The target is a bacterial hydrogenase expression/formation protein.

Target sequence: MNKLLVLGIGNMLLTDDGVGVFASQELMKEAWPEQVTIREGGTFTQDIFYSFKGYSHLLVLDVVHCGGKPGTLYRLTEDALIKDDKQRLSIHDIDLIDSLRMAEKLFGTKSELLVLGVEPKDYVTWNIGLSDDVQAVFPEFLALARKEIGEWLKRYGNGETRA

Starting minibinder sequence: SLTLSERGIEAIVDLVSEDNEQGLRVAIKILRYFLRNGLFSDEDKEELKRRLRPYGDRYEIMLKVINE

Predicted structure:
């Protein structure tokens, strides 16, 4: 029973910090099969594990602070997050790996995690919208999210299994 | 099937028993979530203390969190 949660995280009031929420809002305008759920997660970190309940796969959309140029796009697997022992990836003070463990222990939910991230330019200025650098890549960020959802649906959608 | 509070106790005990930093950190996060949301009765807290007592220094850490 495979279900995908696409979760946009961030604060829409802080310029690029809203990119994940803006992306989830755009994705919500599209028709998706019932196995795919799109949600806005906001910035609260302590309850995020509760959102994972009942989902076999998670696609998190957010800003990611990896030291790249503003607008750089990232695709981060669970392995990449676990192996980040020198520099914690900054995802709104959320330890997604700990959150996966909490959901597993409390609900028996074992979820495979993928993060799509955008390196921000401005995440502190009070503004609803995106910096020029992040706005320029936002269509590509959405396309990456749609691609991941589409590939997930090919693999797990309609009960068909293909190598 | 277990109630939510019973699942919380089992999860915390299991994580503390792992004897590693991540297990203890996640156990503390679960405990604080349950305490903050009033999900543990006094009986649940006493059962948790009883289950954790064998774990020495890790029990003392968890006891401090229970008494916050």
């Amino acid at each position: 029973m495979n279900k995908l949660l696409v979760l946009g995280i961030g604060n829409m009031l802080l310029t690029d910090d809203g990119v994940g929420v803006f992306a989830s809002q755009e994705l919500m305008k599209e028709a998706w099969p019932e196995q795919v759920t799109i949600r806005e997660g906001g910035t609260f970190t302590q309850d995020i594990f509760y959102s994972f309940k009942g989902y076999s796969h998670l696609l998190v959309l957010d800003v990611v602070h990896c030291g790249g140029k503003p607008g750089t796009l990232y695709r981060l697997t669970e392995d990449a997050l676990i192996k980040d022992d020198k520099q914690r990836l900054s995802i709104h003070d959320i330890d997604l790996i700990d959150s996966l463990r909490m959901a597993e222990k409390l609900f028996g939910t074992k979820s495979e995690l993928l993060v799509l991230g955008v390196e921000p330019k401005d995440y502190v200025t009070w503004n609803i919208g995106l910096s020029d650098d992040v706005q320029a890549v936002f269509p590509e960020f959405l396309a990456l999210a749609r691609k991941e959802i589409g590939e997930w649906l090919k693999r797990y959608g309609n009960g068909e299994t293909r190598a | 099937s277990l109630t939510l509070s019973e699942r919380g106790i089992e999860a915390i005990v299991d994580l503390v028993s792992e004897d590693n930093e991540q297990g203890l950190r996640v156990a503390i996060k679960i405990l604080r979530y349950f305490l903050r949301n009033g999900l543990f009765s006094d009986e649940d807290k006493e059962e948790l203390k009883r289950r954790l007592r064998p774990y020495g220094d890790r029990y003392e850490i968890m006891l401090k969190v229970i008494n916050e």

All structures and binding outcomes here are computational predictions, not measurements.

The first variant, carrying binder mutations R7I and K29Y, was annotated as sharply lowering predicted affinity relative to the starting design, the initial baseline. In helix 1, R7 had only grazed target L106, and isoleucine settled against it. In helix 2, tyrosine still lay against target D98 and M102 but gave up the salt bridge that K29 had made with D98. Losing that charge pair was a plausible cost, although the two mutations were not separated. The baseline stayed as it was.

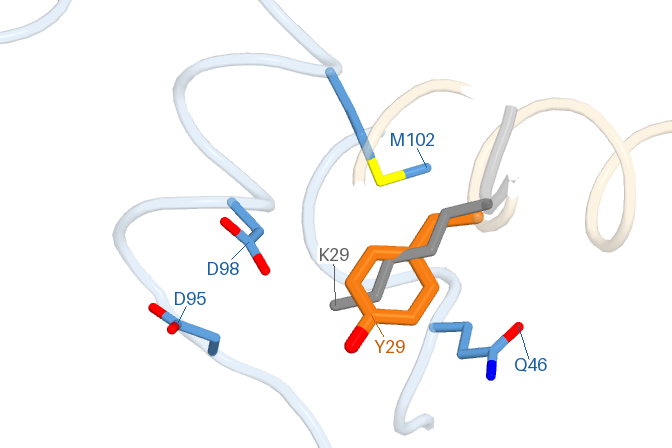
K29Y is shown with the old side chain in gray, the new one in orange, and target Q46, D95, D98 and M102 in blue. Only one of the repeated predictions is pictured each time, with dashes for its possible hydrogen bonds; some don't hold up in repeat predictions, and the text doesn't count them.

R7L alone was logged as far worse than the baseline in predicted binding. Arginine had made only a glancing contact with target L106, yet with leucine the binder could not be placed reliably on the target. So marginal a contact did not explain so large a drop, and the mutation was discarded.

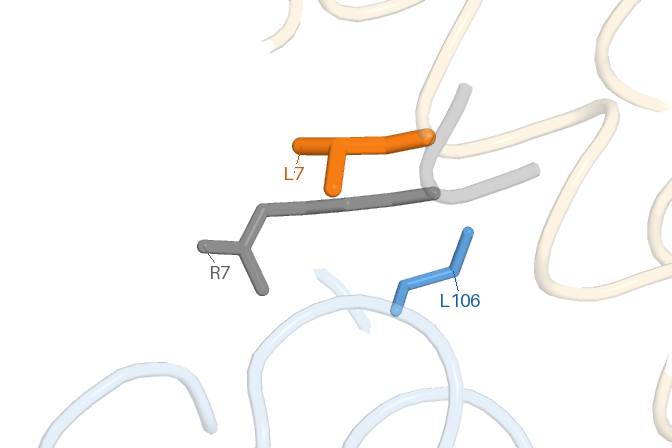
R7L is shown beside target L106.

The status of L15M was diminished predicted affinity versus the baseline. L15, in binder helix 1, had rested against target K105. The longer methionine reached target R101 as well, and binder R25 gained a salt bridge with target D95. These added contacts did not account for the decline, though holding a flexible methionine in place may have carried a cost. Leucine stayed.

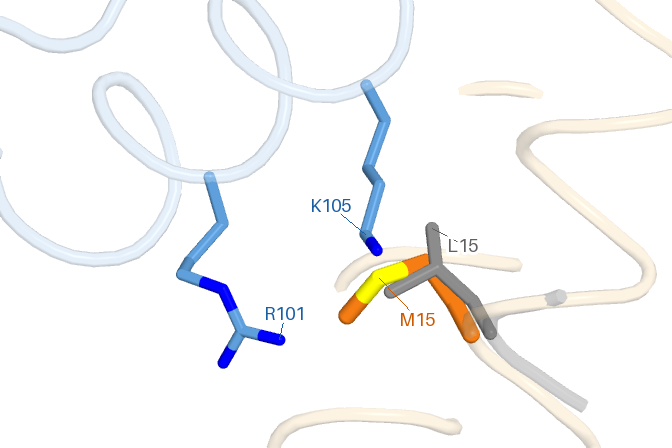
L15M is shown with target R101 and K105.

I'd call F34Y neutral for predicted binding. Both rings lay against target L106 from binder helix 2, and the tyrosine hydroxyl found no new partner on the target. The aromatic ring seemed to supply what this contact needed, and the baseline kept F34.

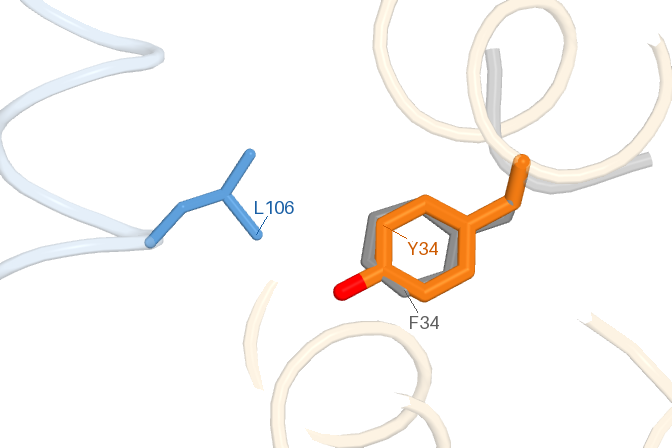
F34Y is shown next to target L106.

With E18Q and Q22Y, predicted binding came out weaker than for the baseline. E18, in binder helix 1, had formed salt bridges with target R101 and K105, which the neutral glutamine only brushed. In helix 2, tyrosine leaned against R101 in place of the hydrogen bond from Q22. Binder R36 also lost its hydrogen bond to target Q46. The target's basic patch appeared to prefer charged and hydrogen-bonding partners, but the loss could not be assigned to either mutation, and neither was kept.

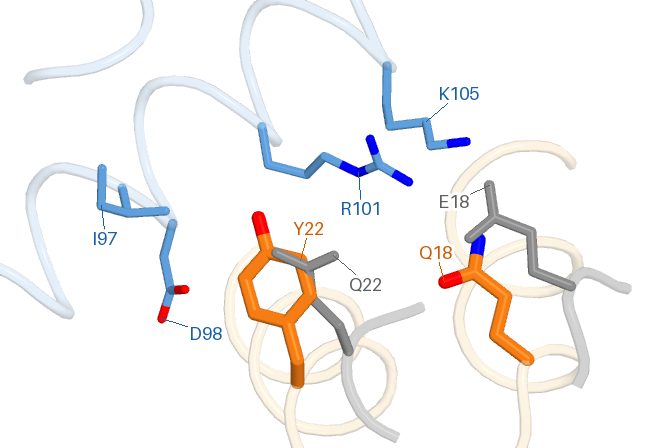
Q22Y and E18Q are shown with target I97, D98, R101 and K105.

Q22E was examined next, and it greatly diminished predicted binding. An acid near target R101 might have been expected to turn the glutamine's hydrogen bond into a salt bridge, but E22 held no lasting contact with the target. Repulsion from nearby acids, such as binder E18 or target D98, was one possible reason. Glutamine remained in the baseline.

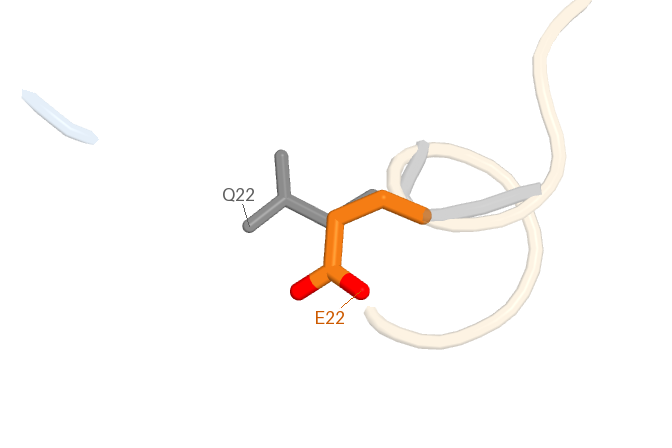
Q22E is shown with the old binder laid onto the new pose and no target residue close enough to be drawn.

The variant combining A11G and R25A was annotated as strongly affinity-lowering in the prediction. A11, in binder helix 1, had sat against target K105, while R25, in helix 2, had lain along target D98 and formed a salt bridge with it. The variant gave no dependable binding arrangement. Glycine tends to loosen helices and alanine cannot pair with an acid, so either mutation could have contributed. Both were dropped.

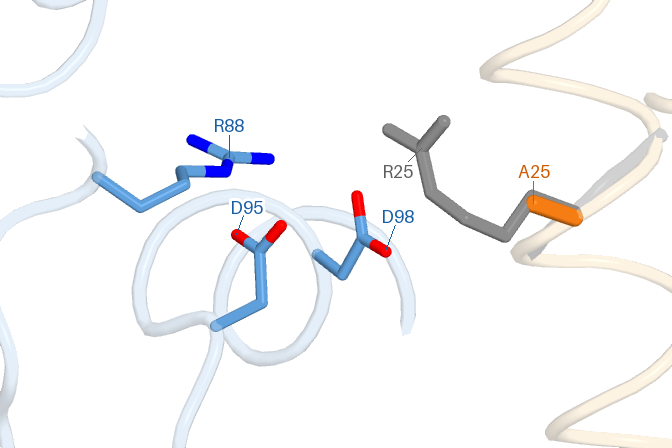
R25A is shown with the variant laid onto the earlier design's pose, near target R88, D95 and D98.

Against the baseline, E18W was logged as worse for modelled binding. Tryptophan lay against target K105 but could not replace the glutamate's salt bridges with R101 and K105. Elsewhere, binder Q22 lost its hydrogen bond to target R101, binder K29 its close fit against target D98, and binder R36 its hydrogen bond to target Q46. This suggested that the acid at position 18 helped seat the whole binder, and E18 was retained.

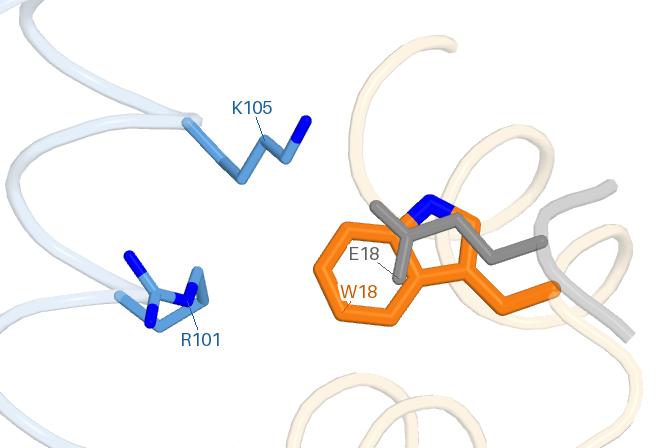
E18W is shown with target R101 and K105.

For K29Q, predicted affinity stood below that of the baseline. Glutamine stayed against target M102 and hydrogen-bonded to target D98, where lysine had made a salt bridge. Because this mutation came alone, it gave more direct evidence than K29Y that the positive charge mattered: a neutral hydrogen bond was apparently an incomplete substitute. K29 was kept.

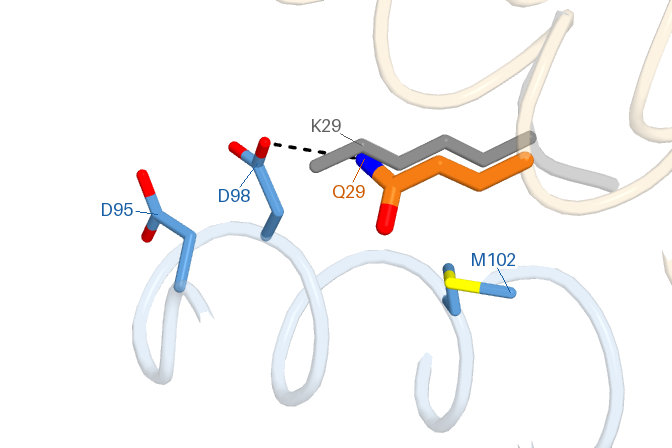
K29Q is shown with target D95, D98 and M102.

I'd call V26M a heavy loser for predicted binding. V26, in binder helix 2, had nestled among target D98, R101 and M102, and with methionine no trustworthy pose emerged. The site probably had room for a compact side chain but not a longer one, even though both were hydrophobic. Valine stayed.

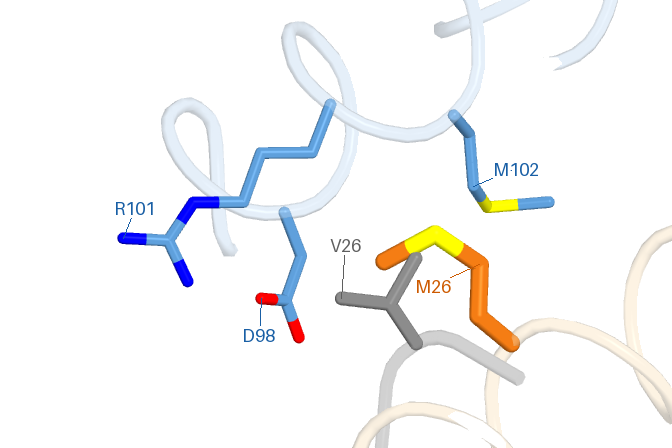
V26M is shown among target D98, R101 and M102.

With R7I and Y33F, predicted binding came out stronger than for the baseline. Isoleucine again fitted against target L106, which arginine had only skimmed. In binder helix 2, F33 kept the tyrosine's contacts with target D47 and F49 while shedding the hydroxyl. A better nonpolar match at either site could have helped, but neither mutation was tried alone. The result did make K29Y the likelier liability in the first variant, while the contrast with R7L remained unexplained. Both mutations entered the new baseline.

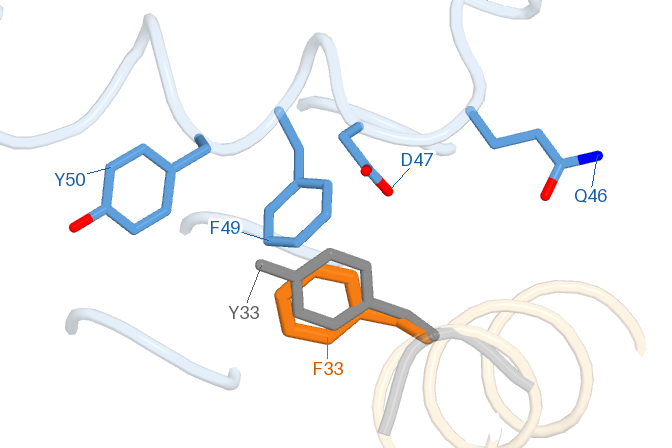
Y33F is shown with target Q46, D47, F49 and Y50.

K29H and R36H were examined together, and predicted binding was greatly diminished. H29 touched target I94 and M102 but lost the salt bridge with D98. R36, in binder helix 2, had rested against target Q46 and paired with target D47 in this baseline, whereas H36 made no stable contact. Binder Q22 gained a hydrogen bond to D98, evidently too little to compensate. Histidine is shorter than either original residue and mostly neutral, which probably suited neither acid. The baseline was unchanged.

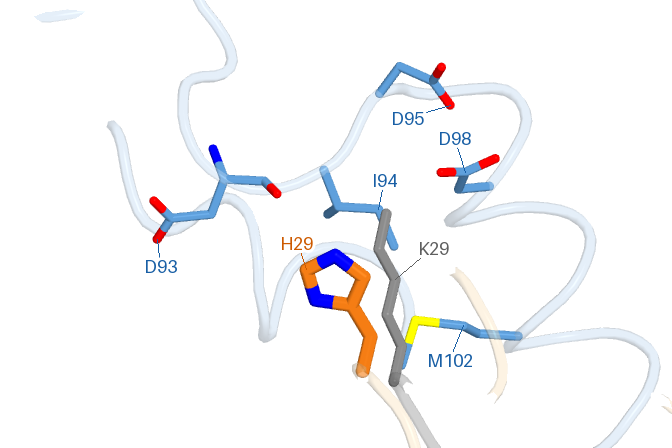
K29H is shown with target D93, I94, D95, D98 and M102.

The variant with D14N and R36V was annotated as lowering predicted affinity by a wide margin. D14, in binder helix 1, had only just reached target K105 in this baseline, and asparagine formed a hydrogen bond to it. Valine lost the arginine's hold on target Q46 and D47. That loss seemed the likelier cause, although removing the charge at position 14 could also have counted. Neither mutation was carried forward.

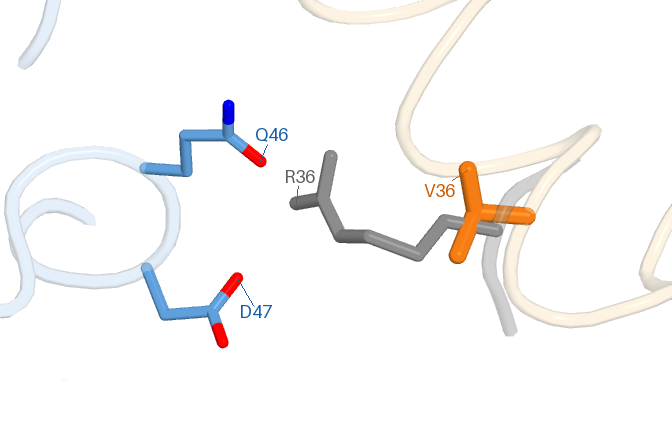
R36V is shown with target Q46 and D47.

L4F was logged as better than the baseline in predicted binding. L4, early in binder helix 1, had made no persistent contact with the target, while phenylalanine reached target F107. The larger ring presumably extended the nonpolar interface beyond target L106 through an aromatic contact. As the only mutation in the variant, L4F could be credited with the gain, and it joined R7I and Y33F in the baseline.

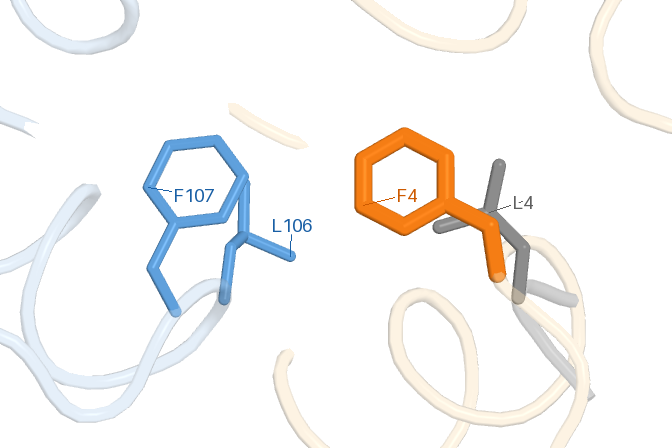
L4F is shown with target L106 and F107.

The status of F4V with R36Q was greatly diminished predicted affinity. Valine no longer reached target F107, and glutamine kept neither the arginine's hydrogen bond and close contact with target Q46 nor its salt bridge with target D47. Both losses plausibly mattered. Every replacement of R36 had now accompanied a large drop, though always alongside another mutation. The baseline kept F4 and R36.

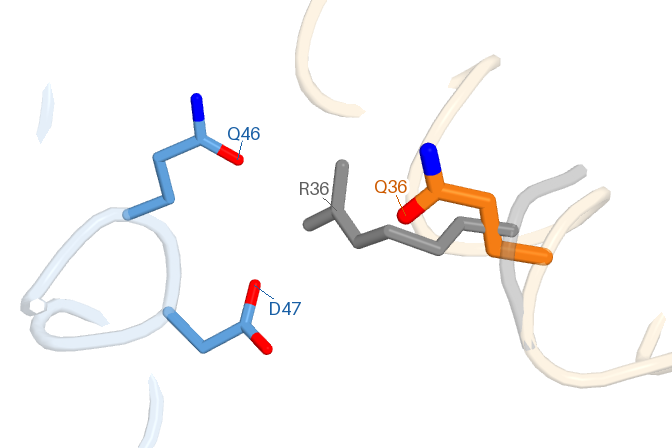
R36Q is shown with target Q46 and D47.

I'd call L24M neutral for computed binding. Neither leucine nor methionine at this position in binder helix 2 engaged the target consistently, so exchanging similar nonpolar residues probably left the interface undisturbed. The mutation was not adopted.

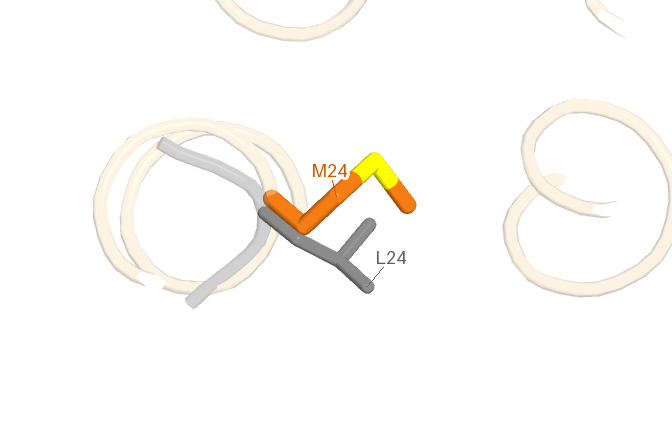
L24M is shown with no target residue near enough to be drawn.

With D14E, predicted binding came out about equal to the baseline. Binder D14 formed a salt bridge with target K105 in this baseline, and glutamate preserved it. The flexible lysine could presumably accommodate either length of acid, and D14 stayed.

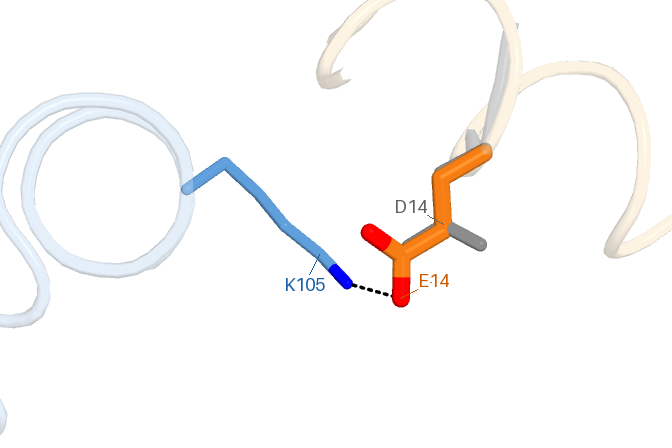
D14E is shown beside target K105.

When V26F and N37D were examined, predicted binding fell steeply. Binder V26 had fitted against target D98, R101 and M102, whereas N37, also in binder helix 2, had no regular target partner. The variant could not be positioned with confidence. Crowding by the phenylalanine would agree with V26M, although an effect of the new charge at position 37 could not be excluded. Both mutations were set aside.

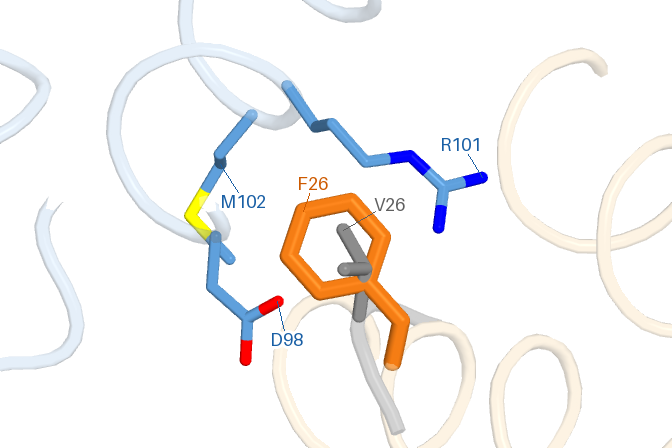
V26F is shown among target D98, R101 and M102.

The variant pairing E18D with I30L was annotated as affinity-lowering in the prediction. Aspartate kept the charge but lost the salt bridges with target R101 and K105, probably for lack of reach, and binder Q22 lost its hydrogen bond to R101. In binder helix 2, I30 had lain against target M102 and L106, while leucine touched F49 and M102 instead. Either the shorter acid or the shifted packing could have been responsible, and the baseline stood.

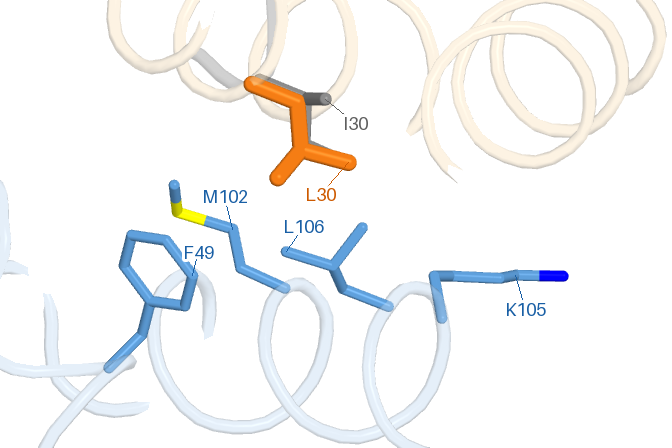
I30L is shown with target F49, M102, K105 and L106.

The best design overall carried L4F, R7I and Y33F. It was predicted to bind far better than the starting design, and its interface was modelled with confidence.

Final sequence: SLTFSEIGIEAIVDLVSEDNEQGLRVAIKILRFFLRNGLFSDEDKEELKRRLRPYGDRYEIMLKVINE

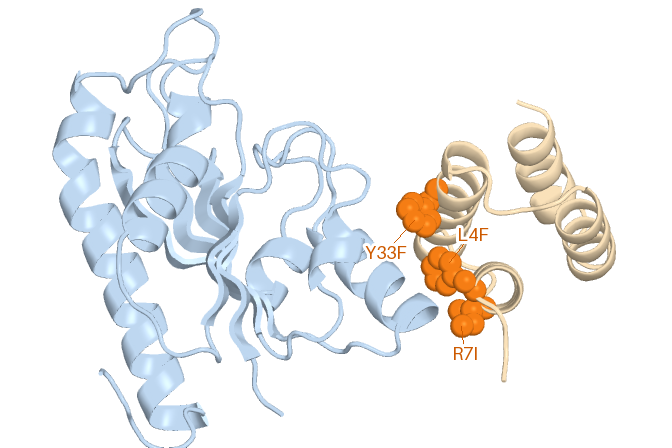
The whole final complex is shown with the target in pale blue, the binder in pale orange, and the side chains that differ from the start as orange spheres.

The predictions favored a binder that combined closely fitted nonpolar contacts with complementary charges. On the nonpolar side, that meant an aromatic ring at binder position 4 for target F107, isoleucine at 7 for target L106, a compact valine at 26 among target D98, R101 and M102, and isoleucine at 30 for M102 and L106. Binder F33 met target D47, F49 and Y50, though its benefit was seen only together with I7. Position 34 accepted phenylalanine or tyrosine against L106, and binder A11 and L15 supported target K105.

Among polar contacts, the predictions favored glutamate at binder position 18 for target R101 and K105, either acid at 14 for K105, and neutral glutamine at 22 for R101. They also favored long basic side chains opposite the target's acids: binder R25 and K29 at D98, and binder R36 at D47 and neighboring Q46. The evidence for R25 and R36 came only from paired mutations.

The changes to avoid, by these predictions, were enlarging V26, removing or shortening the charged side chains at 18, 25, 29 and 36, and placing glutamate at 22. Leucine at 7 and methionine at 15 were also disfavored, so even a nonpolar contact appeared to need a side chain of a particular shape.